# Nanobody replacements at the surface of SecB

The target is SecB from Bacteroidota, a subunit of the preprotein translocase.

Target sequence: MNKDVAFKFESYQFDKVSINFQNLSSENLNINFKPSGIFKKDESEFALSIIFTADTEENEQFIEVHSVAVFKFKNASSLDDIPSFFYRNAIAIFFPYLRAFVSLVSNQANHPAFLLPTLNLSDLEVPLKENTTIV

Starting nanobody: QVQLVESGGGLVQAGGSLRLSCAASGFTSNDYLTWWYRQAPGKEREWVAAIYQLTGETWYADSVKGRFTISRDNAKNTVYLQMNSLKPEDTAVYYCNVLAPIAQYKLRKYWGQGTQVTVSA

The site spans target residues 24–33, a helix bearing Arg99, and a long loop from Asn110 toward Asp123. Numbering is sequential along each chain, not by an antibody scheme; CDR1, CDR2 and CDR3 are the nanobody's binding loops.

All structures and outcomes here are computed, with no affinity measurements behind them. Each step modifies the incumbent, the best nanobody so far, and is compared with it.

## Step 1: tyrosine 105 to leucine

Q: What does leucine do at this CDR3 position?

A: It is expected to reduce affinity. Tyr105 touches target Ile31, Phe33 and Leu121 and hydrogen-bonds to Asp123. Leucine keeps a backbone bond to Ile31 but reaches only Ile31 and Phe33. A flat ring probably suits this largely hydrophobic patch better. The incumbent stays.

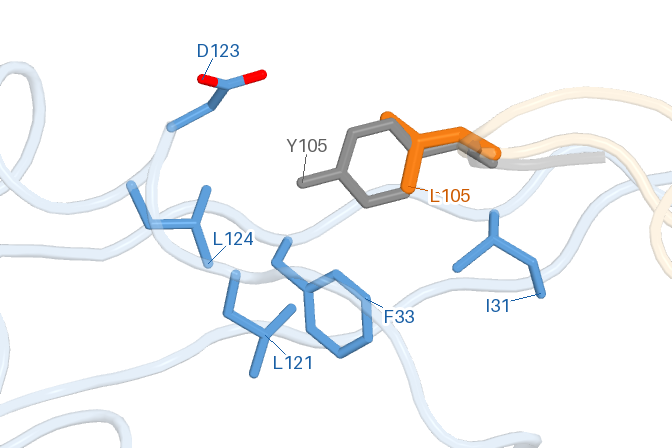
Tyrosine 105 to leucine near target Ile31, Phe33 and Asp123, with the old side chain gray, the new orange and target residues blue. Throughout, dashed lines are the polar contacts of just the one model drawn; the discussion ignores those that don't recur across predictions.

## Step 2: tyrosine 105 to valine

Q: How does a shorter hydrophobic residue fare?

A: Valine is also expected to reduce affinity, and is dropped. Of tyrosine's contacts, only the backbone bond to target Ile31 survives, suggesting that valine is too short to cover the patch.

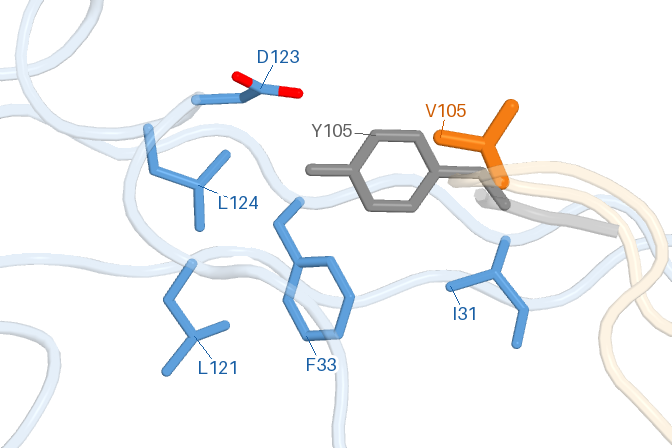
Tyrosine 105 to valine near target Ile31, Phe33 and Leu121.

## Step 3: leucine 33 to asparagine, tyrosine 105 to leucine, leucine 107 to valine

Q: What follows from changing CDR1 and CDR3 together?

A: Affinity is expected to stay about level, so the incumbent remains. Asn33 adds a hydrogen bond to target Leu115's backbone, while binder Asp31 loses its bonds to target Thr118. Val107 trades target Phe114 for Leu29 and Ile31, keeping Pro117. Since Leu105 alone is unfavorable, one or both companions presumably compensate.

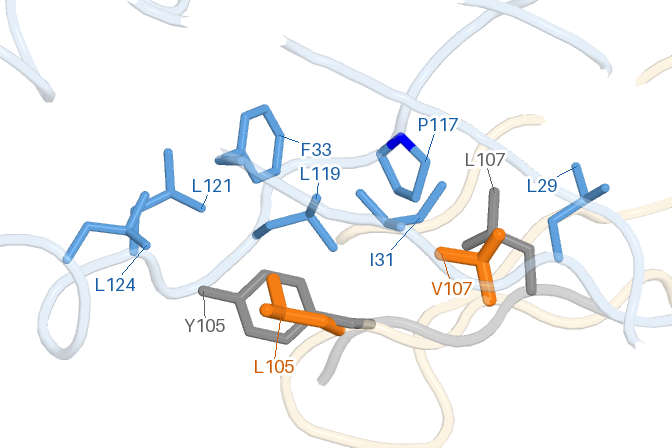
Tyrosine 105 to leucine and leucine 107 to valine near target Leu29, Ile31, Phe33 and Pro117.

## Step 4: leucine 107 to serine

Q: What happens with a small polar residue here?

A: Serine is expected to reduce affinity sharply and is discarded. Leu107 lies against target Phe114 and Pro117, with its backbone bonded to target Leu29. The variant cannot be placed reliably, plausibly because serine leaves that hydrophobic surface uncovered.

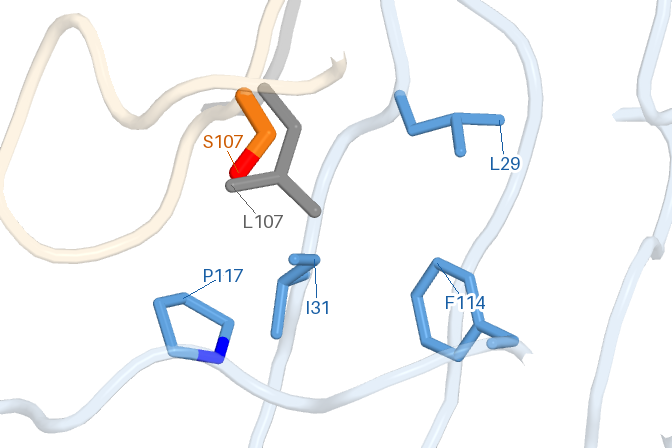
Leucine 107 to serine near target Leu29, Phe114 and Pro117.

## Step 5: tyrosine 105 to glutamate

Q: How does a negative charge fare at 105?

A: The replacement is expected to reduce affinity and is not kept. Glutamate retains only the backbone bond to target Ile31, and binder Gln104 loses its bond to target Asn120. A carboxylate likely sits poorly between hydrophobic residues and the target's acidic Asp123.

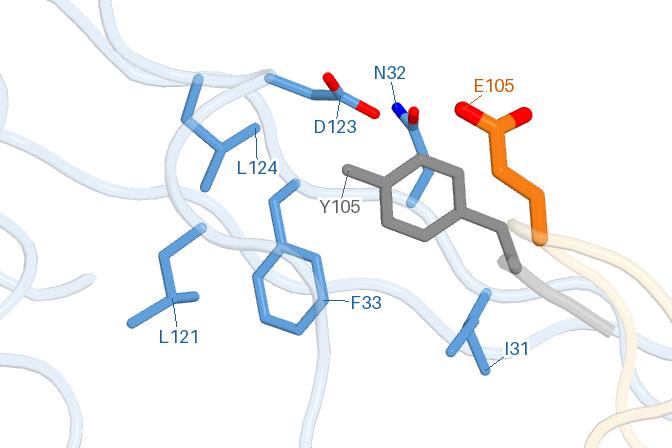
Tyrosine 105 to glutamate near target Ile31, Phe33 and Asp123.

## Step 6: leucine 33 to tryptophan, lysine 109 to glutamine

Q: What comes of more bulk in CDR1 and less charge in CDR3?

A: The pair is expected to reduce affinity, leaving the incumbent in place. Trp33 extends beyond target Leu115 to Leu116 and Pro117, but binder Asp31 loses its hold on target Pro117 and Thr118. Gln109 preserves lysine's hydrogen bonds without nestling against target Leu24. Either replacement could be responsible.

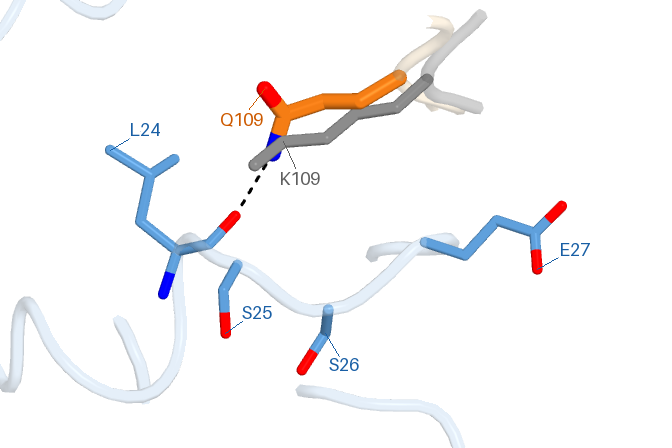
Lysine 109 to glutamine beside target Leu24 through Glu27.

## Step 7: glutamine 104 to glutamate, tyrosine 105 to phenylalanine

Q: What do these neighboring CDR3 replacements do?

A: They are expected to reduce affinity greatly, and neither is kept. No dependable bound structure emerges. Gln104 can donate a hydrogen bond to target Asn120's backbone; glutamate cannot, and might repel target Asp123. Phe105 also lacks tyrosine's hydroxyl, and this step cannot separate the effects.

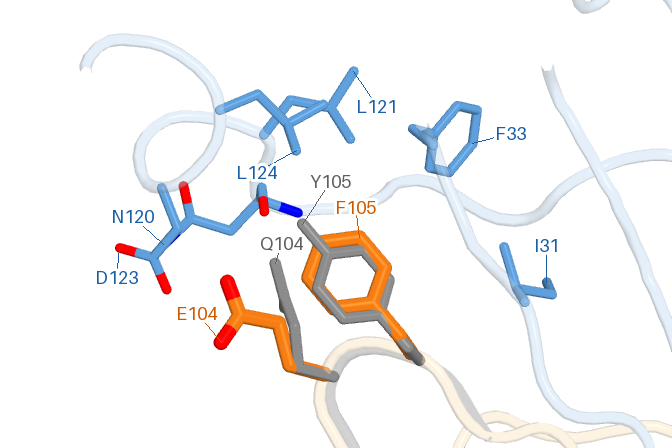
Glutamine 104 to glutamate and tyrosine 105 to phenylalanine near target Phe33, Asn120 and Asp123.

## Step 8: serine 29 to threonine, aspartate 31 to arginine

Q: How does this CDR1 pair fare?

A: It is expected to enhance affinity and becomes the incumbent. Neither residue at binder position 29 makes lasting contact. Arg31 touches target Thr118 but gives up aspartate's hydrogen bonds, while binder Tyr52 switches its bond from target Arg99 to Thr118's backbone. These contacts do not clearly explain the gain.

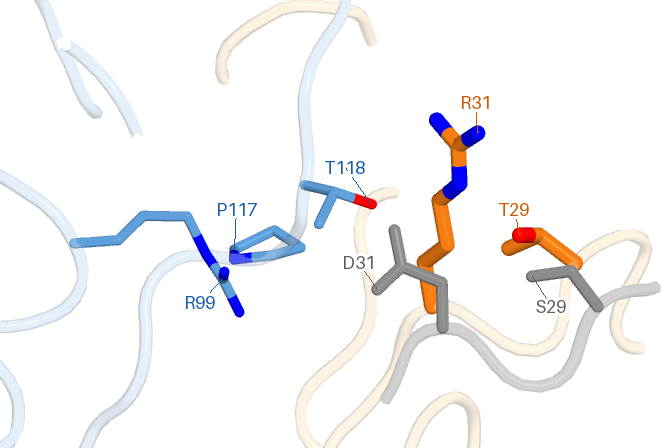
Serine 29 to threonine and aspartate 31 to arginine, with target Arg99, Pro117 and Thr118.

## Step 9: tyrosine 52 to arginine

Q: What does a positive charge do in CDR2?

A: It is expected to leave affinity roughly unchanged and is not adopted. Arg52 still rests on target Leu115 but loses the Thr118 bond. Binder Leu33, Trp35 and Ala50 gain contact with target Pro112, perhaps balancing the losses.

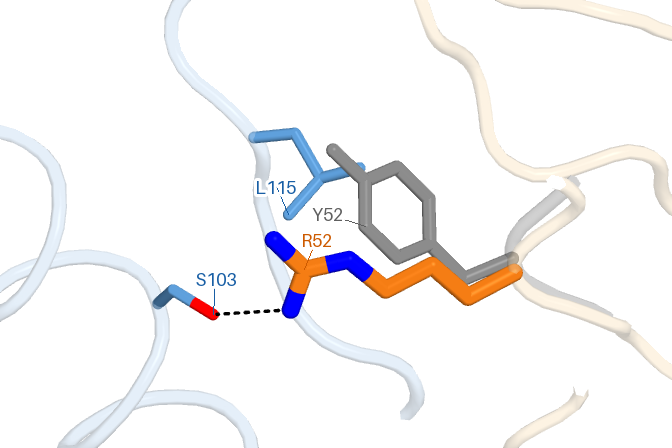
Tyrosine 52 to arginine near target Ser103 and Leu115, with the old binder laid onto the new pose.

## Step 10: tyrosine 52 to phenylalanine, leucine 99 to valine, leucine 107 to aspartate

Q: What is their joint effect on CDR2 and CDR3?

A: Together they are expected to reduce affinity severely, so the incumbent stands. The binding pose becomes uncertain. Phe52 lacks the hydroxyl that bonds to target Thr118, Val99 shortens a side chain touching target Phe114, and Asp107 brings charge to a hydrophobic surface. Step 4 makes Asp107 a suspect, without proving it.

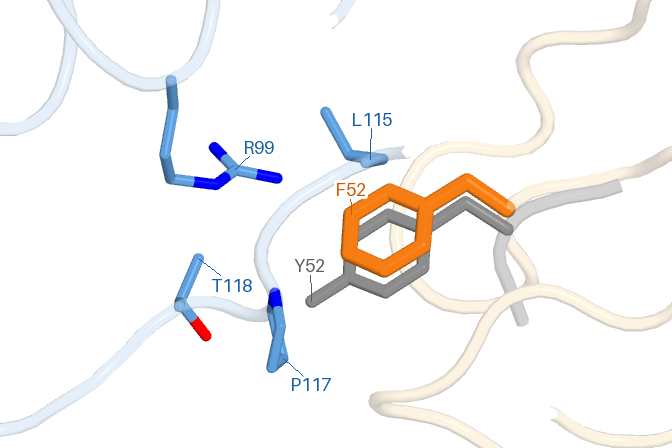
Tyrosine 52 to phenylalanine near target Arg99, Leu115 and Thr118, with the variant laid onto the earlier design's pose.

## Step 11: arginine 31 to aspartate, tyrosine 52 to arginine, lysine 109 to arginine

Q: What follows from changing all three loops?

A: This combination is expected to enhance affinity and becomes the incumbent, retaining Thr29. Arg109 keeps lysine's hydrogen bonds to target Leu24 and Glu27 and adds one to Ser26's backbone, as suits its multiple donor groups. Asp31 only grazes the target, and Arg52 stays against target Leu115. Arg109 is a plausible contributor, though it is not tested alone.

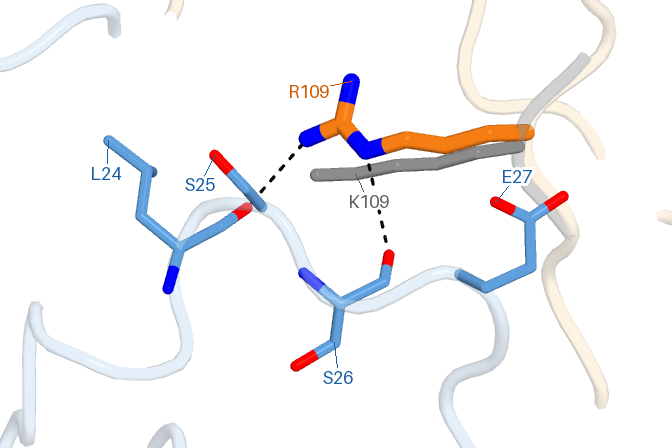
Lysine 109 to arginine beside target Leu24 through Glu27.

## Step 12: arginine 52 to tyrosine, isoleucine 102 to proline, glutamine 104 to arginine

Q: How do these CDR2 and CDR3 replacements combine?

A: The set is expected to reduce affinity steeply and is discarded. Arg104 trades the target Asn120 bond for a salt bridge with Asp123, while Tyr52 keeps contact with target Leu115. Position 102 has no lasting contact either way, but proline might distort CDR3. The cause remains unresolved.

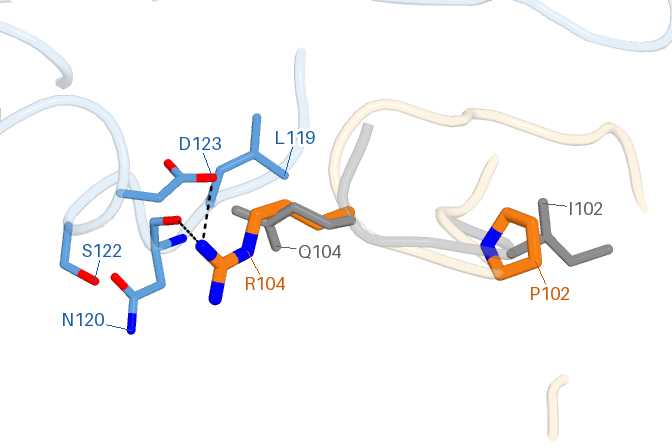
Isoleucine 102 to proline and glutamine 104 to arginine near target Asn120 and Asp123.

## Step 13: arginine 52 to tyrosine, alanine 103 to glycine, arginine 109 to glutamine

Q: What happens with two fewer arginines and an added glycine?

A: The variant is expected to reduce affinity, so the incumbent stays. Tyr52 hydrogen-bonds to target Arg99. Gln109 keeps arginine's hydrogen bonds, but both it and binder Tyr37 lose target Ser25. Gly103, like alanine, makes no steady contact, though it may loosen CDR3. No single cause is isolated.

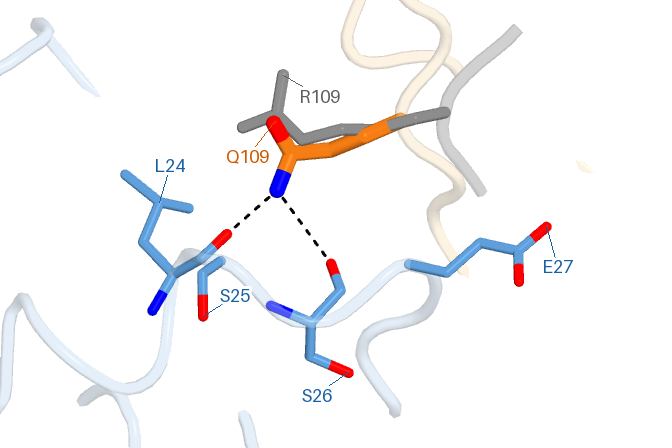
Arginine 109 to glutamine beside target Leu24 through Glu27.

## Step 14: leucine 33 to glycine

Q: What does removing this CDR1 side chain do?

A: Glycine is expected to enhance affinity and joins the incumbent. Leu33 touches target Pro112, Ala113 and Leu115, whereas Gly33 merely brushes Leu115. However, binder Asp31 now bonds to target Thr118 through both backbone and side chain. Removing bulk may let CDR1 settle closer.

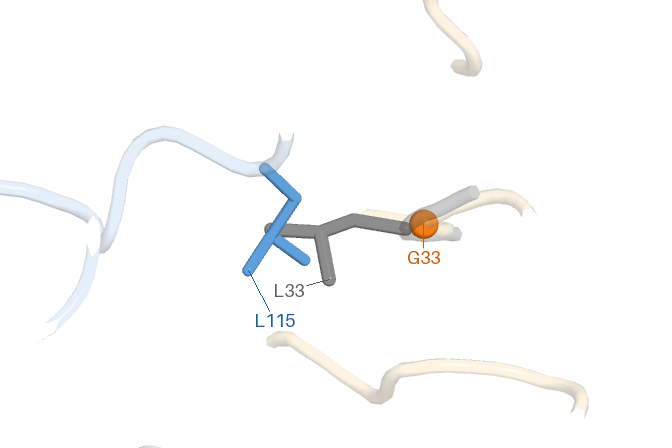
Leucine 33 to glycine beside target Leu115, with the old binder laid onto the new pose.

## Step 15: tyrosine 105 to phenylalanine

Q: What happens when only the hydroxyl goes?

A: Affinity is expected to hold roughly steady, and Tyr105 stays. Phenylalanine keeps target Ile31 and Phe33 but loses Leu121 and Asp123. Leucine makes the same contacts in step 1 yet fares worse, so ring shape may matter more than the hydroxyl, although the incumbents differ.

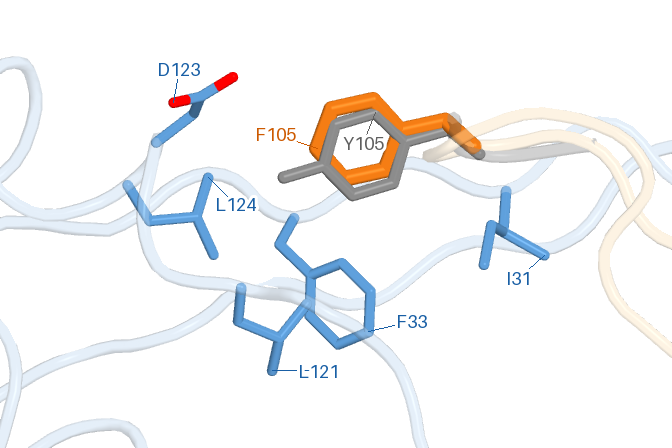
Tyrosine 105 to phenylalanine near target Ile31, Phe33 and Asp123.

## The resulting design

The best design comes from step 14. It carries Thr29, Gly33, Arg52 and Arg109, with Asp31 restored, and is expected to enhance affinity greatly over the start.

Final nanobody: QVQLVESGGGLVQAGGSLRLSCAASGFTTNDYGTWWYRQAPGKEREWVAAIRQLTGETWYADSVKGRFTISRDNAKNTVYLQMNSLKPEDTAVYYCNVLAPIAQYKLRRYWGQGTQVTVSA

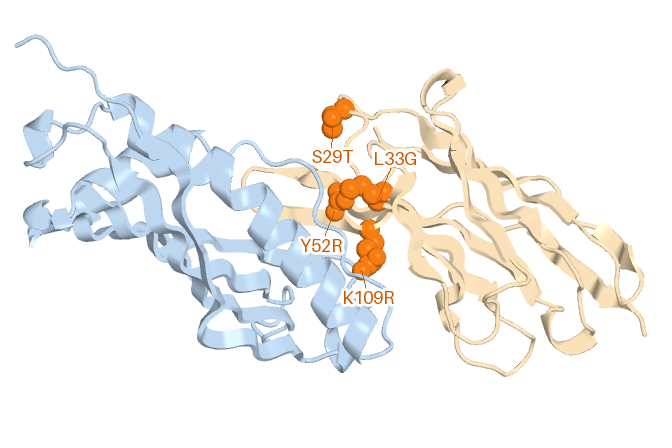
The final complex, with the target pale blue, the binder pale orange and side chains differing from the start as orange spheres.

## What this target wants

The predictions favor a CDR3 whose backbone pairs with target Glu27, Leu29 and Ile31. Binder position 105 suits an aromatic ring against target Ile31 and Phe33, and 107 a hydrophobic side chain against target Pro117. Gln104 bonds to target Asn120 and Asp123, and Arg109 to the backbone of target Leu24 and Ser26, though neither is tested alone.

On the target's long loop, binder Trp35, Trp47, Trp59 and Leu99 cover Pro112 through Leu115. Glycine at binder position 33 appears to let Asp31 engage target Thr118 and Arg99. Position 52 tolerates tyrosine or arginine.

The predictions disfavor aliphatic or acidic residues at 105 and polar ones at 107. Combinations with charge at 104, tryptophan at 33, glutamine at 109, proline at 102 or glycine at 103 also fare poorly, though individual blame is uncertain.